Biochemist: The target is phosphate propanoyltransferase: MKTMLPIAMSDIHAHLTQEHVEVLFGKDHQLTKWRDLTIPGAFACHETVEVRGPSGSIKGAVVVGPTRKYTQVEISLTNAAALGIKPPLRESGDLEGSPGAALVGTAGELALEKGVVAALRHIHMNTNDAREFGVKDGQRVNIRVPGERALVYENVIIRVDPEWALEMHVDIDEGHAAGVVDFQLVELIR

The starting binder is a nanobody: QVQLQESGGGLVQPGSSLRLSCAASGFDFDKSLMAWVRQAPGKGPEWVSSISPSSVFKWYATSVKGRFSISRDNPSKTLYLQMNSLRPEDSAVYYCARDRHFWGSPDDDYRGQGTQVTVSS

This is the structural model for those sequences.
Amino acid sequence: MKTMLPIAMSDIHAHLTQEHVEVLFGKDHQLTKWRDLTIPGAFACHETVEVRGPSGSIKGAVVVGPTRKYTQVEISLTNAAALGIKPPLRESGDLEGSPGAALVGTAGELALEKGVVAALRHIHMNTNDAREFGVKDGQRVNIRVPGERALVYENVIIRVDPEWALEMHVDIDEGHAAGVVDFQLVELIR
Amino acid sequence: QVQLQESGGGLVQPGSSLRLSCAASGFDFDKSLMAWVRQAPGKGPEWVSSISPSSVFKWYATSVKGRFSISRDNPSKTLYLQMNSLRPEDSAVYYCARDRHFWGSPDDDYRGQGTQVTVSS
Repeated sequence: MKTMLPIAMSDIHAHLTQEHVEVLFGKDHQLTKWRDLTIPGAFACHETVEVRGPSGSIKGAVVVGPTRKYTQVEISLTNAAALGIKPPLRESGDLEGSPGAALVGTAGELALEKGVVAALRHIHMNTNDAREFGVKDGQRVNIRVPGERALVYENVIIRVDPEWALEMHVDIDEGHAAGVVDFQLVELIR
Repeated sequence: QVQLQESGGGLVQPGSSLRLSCAASGFDFDKSLMAWVRQAPGKGPEWVSSISPSSVFKWYATSVKGRFSISRDNPSKTLYLQMNSLRPEDSAVYYCARDRHFWGSPDDDYRGQGTQVTVSS
């Protein structure tokens, strides 16, 4: 039974609707790909936005494409303190009741009524991965990170989709707590 | 201090091969995600390939899949890019980079001075 998997950290980033892309970057603007990501069809963009909250702002939030039907900003709790925002912990797309922020692009700015969240830690898997690890969609597992700052993440959510590559996601605060370097191997423990 | 030094570039004909090397120092290479990034004149940087610390995971831009192969030798702190079936559109300065966050922007990467690859028809 398989136990080792890669972990990746995410930093502050945004997913945008096409309408918001045009407000932030100009009429008819299309996001420009910097790098394909491990989720099929997803890419990190050359475009960035500034995120503004009541207590401060953070420049350089990466835009992740393609465009979506909703705008979402994912932040760490350290980001949240700098911005003066209290985001709930959520899975991607779960935005009801979340706070907003202002976003600033090269061509304009907008105010979000909602969409600022901190991401729940999770593992993407395809159906073969789930079988090999002996886990199910929605299952919560524990993950050991080895090394000088070794720890165990609890309540890591398994997410299964036939198209997904195996990859655990944590935000930068959580990754730094464990001394994580992108795509090092970590261990599923029971 | 982080130092990355690329070498192995040159002027070659289409269809040729080149092997790029990058000597790394000043950081824990063995525990770092490493990448190759290229930049043609008048264009923005383009991610080419990344490799995990253990070499278990390797990723390639669609434009180079099947032609380029990334590798590393942790004892010698060296990153490599084997480039086969080179095309004129592969012409660029190639940079070795410590890839801090795979999900991040190109401006977050630490990179060296680069090595020129020119593929002339």

Where do they meet?

Structural biologist: At a site built largely from target strands. The nanobody's framework rests against target Trp34, CDR2 covers target Pro6, Phe183 and Leu185, and CDR3 reaches target Leu37 and His169, with its Asp99 forming a salt bridge to target Arg35. Numbering runs sequentially along each chain, without an antibody scheme. Every structure and outcome here is computed, and none is measured.

Biochemist: What do Trp103→Tyr and Pro106→Asn do together in the nanobody's CDR3?

Structural biologist: Trp103 contacts target Leu37, Ile39 and His169 and hydrogen-bonds to Glu167, while Pro106 lies against target Trp34. The calculation disfavors the pair. Tyr103 meets target Ala8 and Leu37 and hydrogen-bonds to Thr38 and Glu167; Asn106 stays against target Trp34. Reduced nonpolar surface at either position could be responsible.

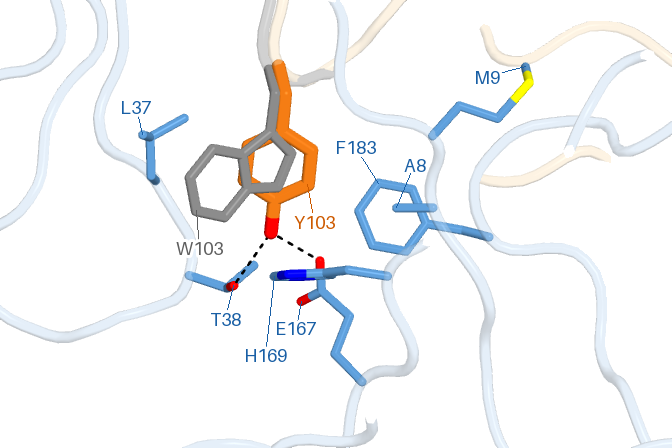
Trp103→Tyr, with the old side chain gray, the new one orange, and target residues including Leu37, Thr38 and Glu167 blue. Dashes in these pictures mark polar contacts in a single prediction; the description keeps to bonds found in a majority of the models.

Biochemist: And Ser32→Ala, in CDR1?

Structural biologist: Ser32 has no consistent contact with the target. The variant comes out level with its parent, the best design so far, so serine stays. Alanine makes no lasting contact either, which probably explains the tie.

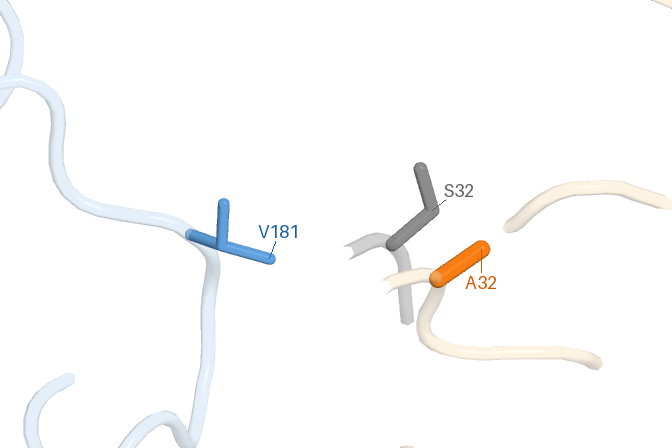
Ser32→Ala, shown with target Val181.

Biochemist: What about Lys31→Leu next door?

Structural biologist: Lys31 only grazes target Val181. The replacement is disfavored by the calculation. Leucine grazes the same residue, so the contacts offer no explanation.

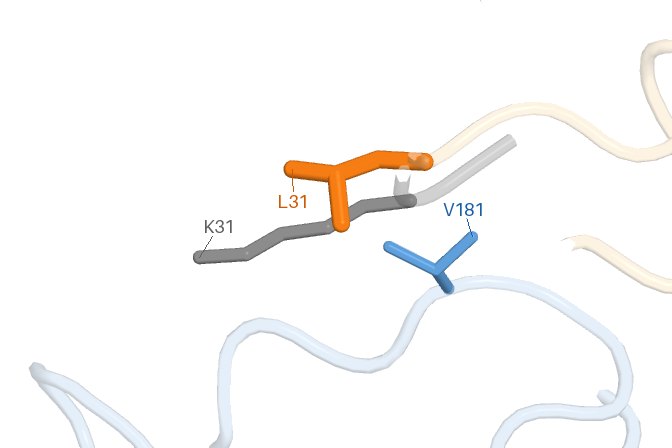
Lys31→Leu beside target Val181.

Biochemist: How does Phe102→Ala fare in CDR3?

Structural biologist: Phe102 lies against target Arg35, Leu37 and Phe183, and its backbone hydrogen-bonds to target Arg35 and Asp182. The calculation disfavors alanine. The backbone bonds survive, but packing remains only with target Phe183, suggesting that the ring's wider coverage matters.

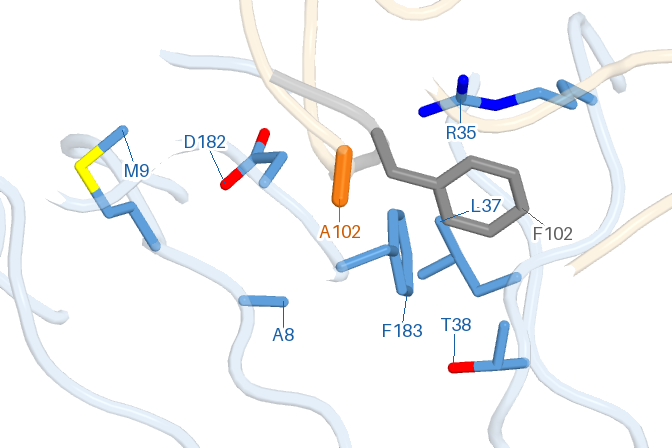
Phe102→Ala among target Arg35, Leu37, Asp182 and Phe183.

Biochemist: Suppose Lys31→Leu comes with Leu33→Glu, also in CDR1.

Structural biologist: Lys31 brushes target Val181, and Leu33 brushes target Asp182 and Phe183. This variant is strongly disfavored. No reliable binding arrangement emerges. Since Lys31→Leu alone costs less, glutamate appears to add to the damage, perhaps by bringing negative charge near target Asp182.

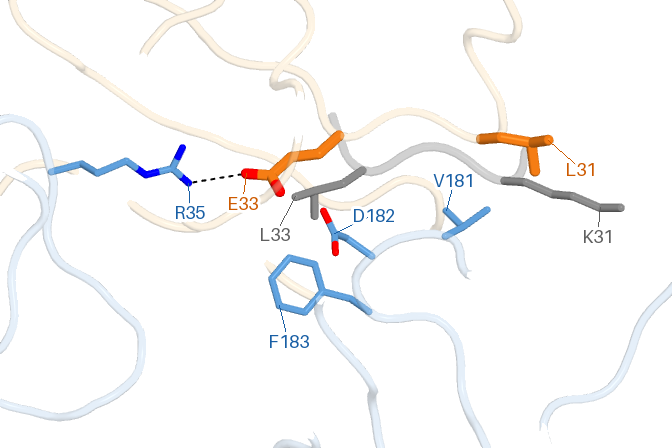
Leu33→Glu and Lys31→Leu with target Val181, Asp182 and Phe183.

Biochemist: What happens with Ser50→Asp and Phe57→Thr in CDR2?

Structural biologist: Ser50 just reaches target Arg35, while Phe57 covers target Pro6 and Leu185. Together they are disfavored by the calculation. Asp50 gains a salt bridge to target Arg35, and binder His101 a backbone hydrogen bond to it, but Thr57 loses steady contact. The lost hydrophobic packing may outweigh the polar gains, though the two effects cannot be separated.

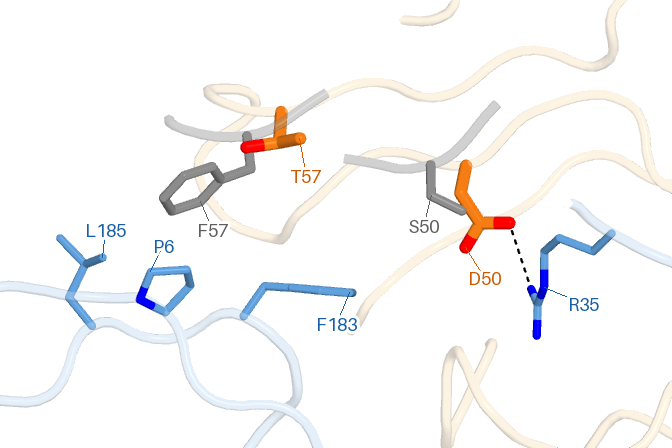
Phe57→Thr and Ser50→Asp with target Pro6, Arg35 and Leu185.

Biochemist: And Leu33→Ile with Pro106→Lys?

Structural biologist: Leu33 lightly touches target Asp182 and Phe183, and Pro106 rests on target Trp34. The calculation favors the parent. Ile33 packs more fully against its two neighbors, but Lys106 only skims target Trp34 and Val62, and binder Phe102 loses its backbone hydrogen bonds. Removing proline may loosen the loop, although isoleucine could contribute too.

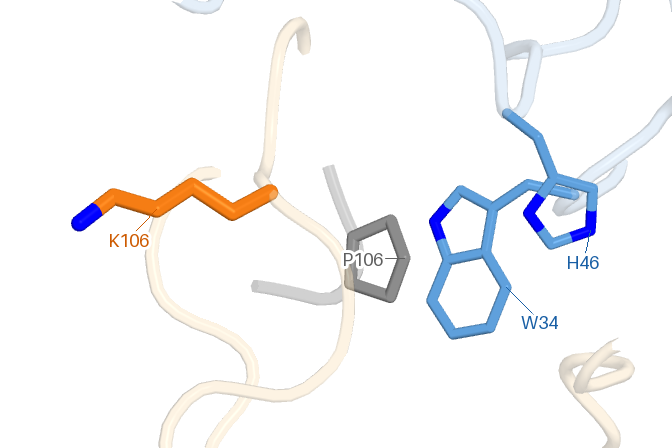
Pro106→Lys with target Trp34 and His46.

Biochemist: What about Ser32→Arg with Pro53→Leu?

Structural biologist: Ser32 lacks a steady partner, and Pro53 in CDR2 grazes target Asp182. The calculation has no clear preference, so the parent stays. Arg32 remains unengaged, Leu53 meets target Gln184, and binder Trp103 reaches target Val62. Meanwhile, binder Val37 leaves target Trp34, and binder Phe102 loses its backbone bonds. Gains and losses plausibly cancel.

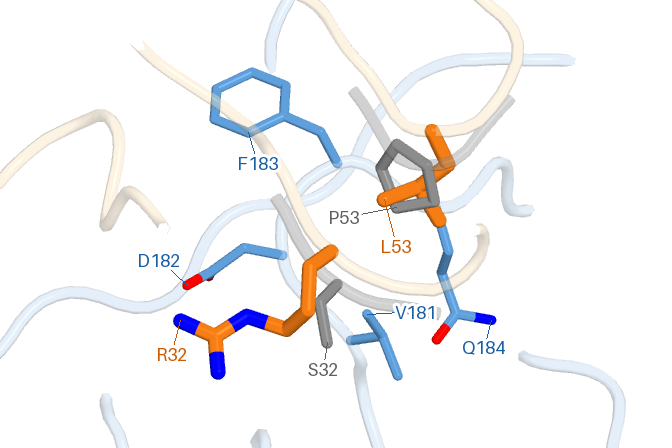
Pro53→Leu and Ser32→Arg with target Asp182 and Gln184.

Biochemist: How do Trp103→Ile and Asp107→Pro fare in CDR3?

Structural biologist: Trp103 engages target Leu37, Ile39, Glu167 and His169, whereas Asp107 has no stable contact. The calculation favors this variant, which becomes the parent. Ile103 nestles against target Ser10, His13 and Leu37 and makes a backbone-to-backbone hydrogen bond with target Asp11. Pro107 meets target Trp34 as binder Val37 leaves it. Target Arg35 gains a hydrogen bond with binder Ser50 and loses one with binder Phe102. A better-fitting, stiffer loop may be the reason, but neither replacement can take sole credit.

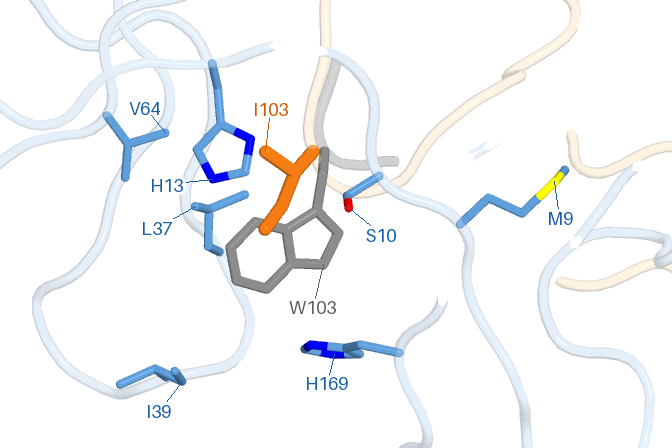
Trp103→Ile among target Ser10, His13, Leu37 and His169.

Biochemist: On that parent, what does Phe57→Tyr do?

Structural biologist: Phe57 sits against target Pro6 and Leu185. Tyrosine is neither favored nor disfavored, so phenylalanine stays. The new ring covers the same residues, and binder Thr62 picks up target Asp36. Either aromatic ring seems to serve.

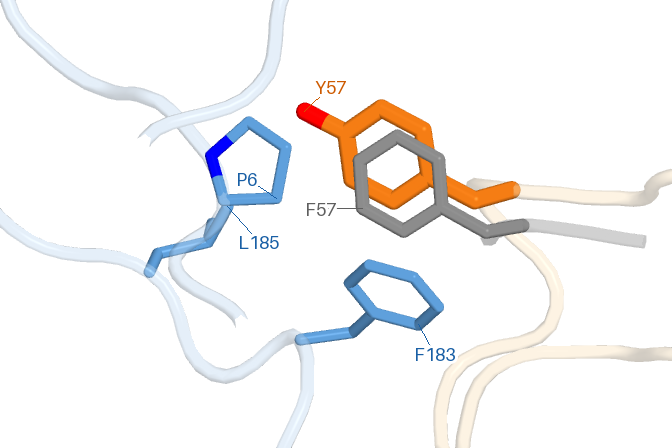
Phe57→Tyr with target Pro6, Phe183 and Leu185.

Biochemist: And His101→Ser in CDR3?

Structural biologist: His101 leans on target Ile172. Serine is disfavored by the calculation. The backbones of binder Ser101 and Phe102 gain hydrogen bonds to target Arg35, but these apparently do not compensate for the packing that the larger histidine provides.

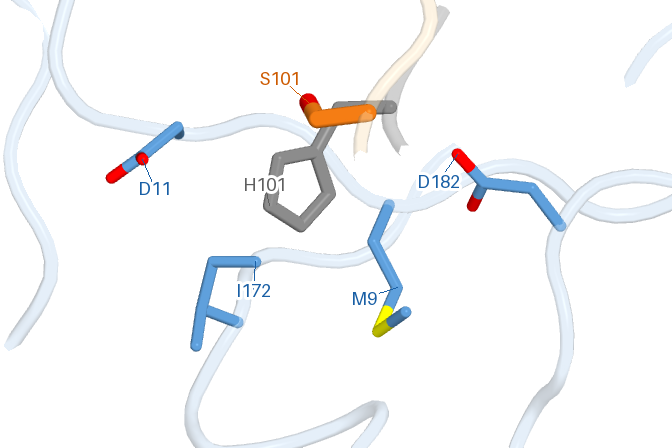
His101→Ser with target Asp11, Ile172 and Asp182.

Biochemist: What about Leu33→Tyr with Pro107→Met?

Structural biologist: In this parent, Leu33 rests on target Phe183 and Pro107 on target Trp34. The calculation disfavors the pair by a wide margin. Tyr33 shifts to target Val181 and hydrogen-bonds to the backbone of target Asp182, while Met107 keeps the tryptophan contact. Binder Ile103 gains a backbone bond with target Met9 but leaves Leu37, and binder Pro106 leaves target Trp34. Tyrosine's bulk, methionine's flexibility or both may displace CDR3.

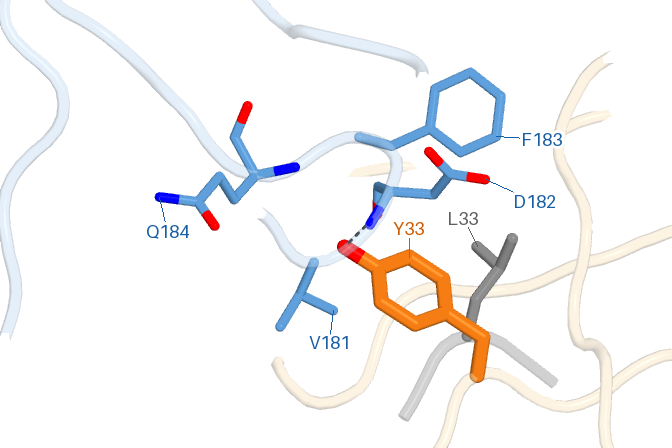
Leu33→Tyr with target Val181, Asp182 and Phe183.

Biochemist: What does Pro106→Asn do alone?

Structural biologist: Pro106 lies against target Trp34. The replacement is disfavored. Asparagine hardly reaches the indole, suggesting that proline's rigid, nonpolar ring suits this spot better.

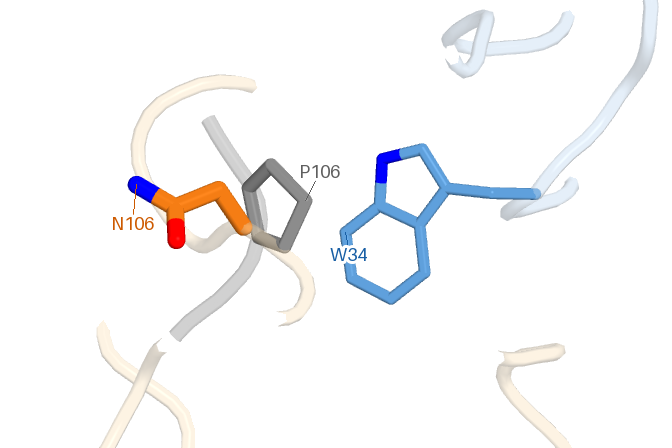
Pro106→Asn beside target Trp34.

Biochemist: And Asp108→Pro, further along CDR3?

Structural biologist: Asp108 makes no persistent target contact. Proline is favored by the calculation and is carried forward in the new parent. Pro108 settles against target Trp34, to which binder Ser105 adds a backbone hydrogen bond. Binder Pro106 gives up its contact there, and binder Ile103 leaves target Leu37. The added proline probably helps shape the loop around the tryptophan.

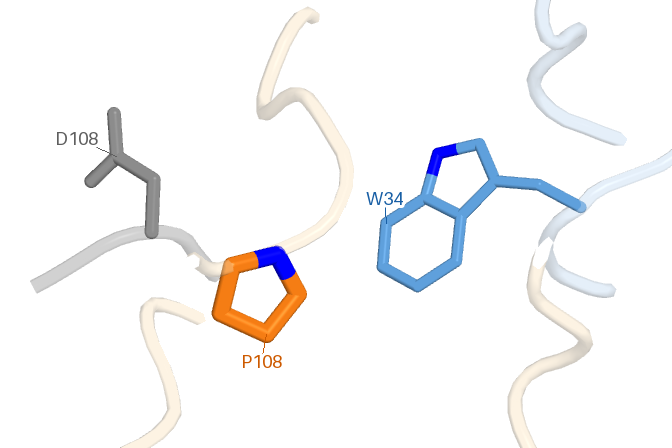
Asp108→Pro beside target Trp34, with the old binder laid onto the new pose.

Biochemist: How about Phe102→Trp with Pro107→Met?

Structural biologist: Phe102 now only brushes target Met9 and Asp182, while Pro107 contacts target Trp34. The calculation disfavors this variant. Trp102 spreads over target Ala8, Arg35, Leu37 and Phe183, with hydrogen bonds to Arg35, Thr38 and Asp182. Met107 stays on target Trp34, but binder Thr62 loses a hydrogen bond to target Asp36. The added contacts do not explain the outcome; lost proline rigidity is one possibility.

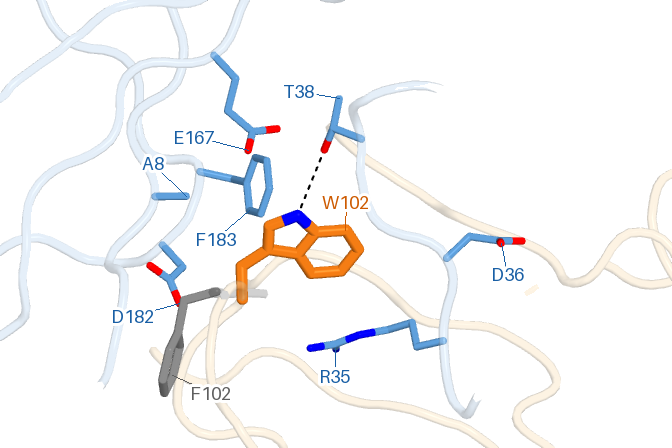
Phe102→Trp among target Ala8, Arg35, Thr38 and Phe183.

Biochemist: What does Ser50→Ala do?

Structural biologist: Ser50 hydrogen-bonds to target Arg35. Alanine is disfavored by the calculation. It has no steady contact, and hydrogen bonds from binder Thr62 and Ser105 to target Asp36 and Trp34, respectively, also disappear. The hydroxyl may help align the nanobody along this strand.

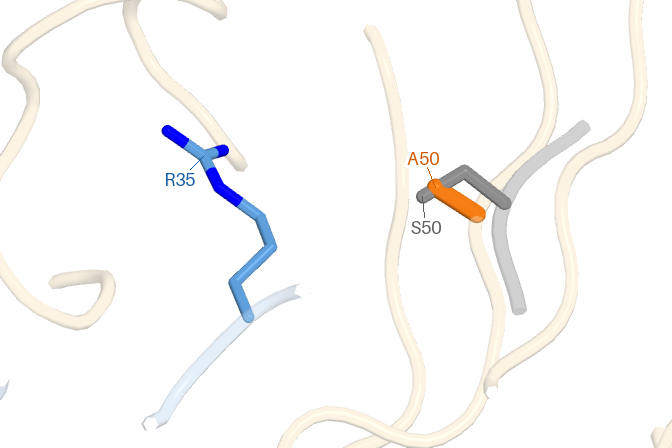
Ser50→Ala beside target Arg35.

Biochemist: Which design ranks highest overall?

Structural biologist: The one carrying Trp103→Ile, Asp107→Pro and Asp108→Pro. It is strongly favored over the start, and its interface is confidently predicted.

Its sequence is: QVQLQESGGGLVQPGSSLRLSCAASGFDFDKSLMAWVRQAPGKGPEWVSSISPSSVFKWYATSVKGRFSISRDNPSKTLYLQMNSLRPEDSAVYYCARDRHFIGSPPPDYRGQGTQVTVSS

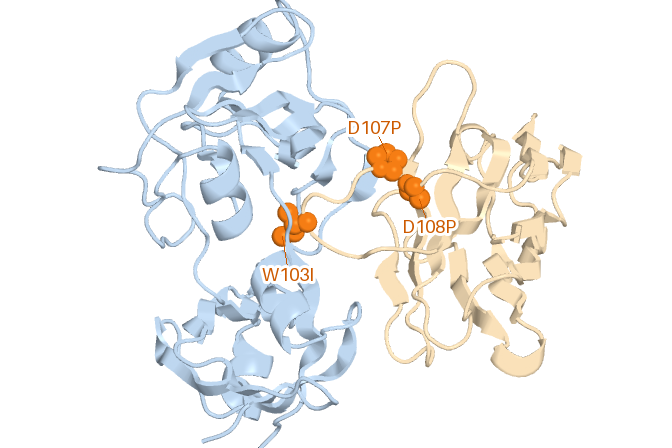
The whole final complex, with the target pale blue, the binder pale orange, and side chains that differ from the start as orange spheres.

Biochemist: So what does this target want from a binder?

Structural biologist: The predictions favor a close fit along the target strand from Trp34 to Asp36. Binder Trp47, Pro107 and Pro108 supply rings against the tryptophan, binder Ser50 and Asp99 offer a hydroxyl and a negative charge to target Arg35, and binder Thr62 hydrogen-bonds to target Asp36. They also favor an aromatic ring at binder position 57 over target Pro6 and Leu185, with hydrophobic Leu33 and Trp59 of the binder covering target Phe183. Binder Ile103, favored together with Pro107, fits beside target Ser10, His13 and His169.

In the binder, the predictions argue against shrinking His101 or Phe102, removing the Ser50 hydroxyl, putting leucine at 31, or exchanging the CDR3 prolines for flexible residues. Glutamate and tyrosine at 33 appear in the most disfavored variants, though each has a companion replacement. Extra contacts alone do not ensure better predicted binding; loop shape and existing packing seem to count at least as much.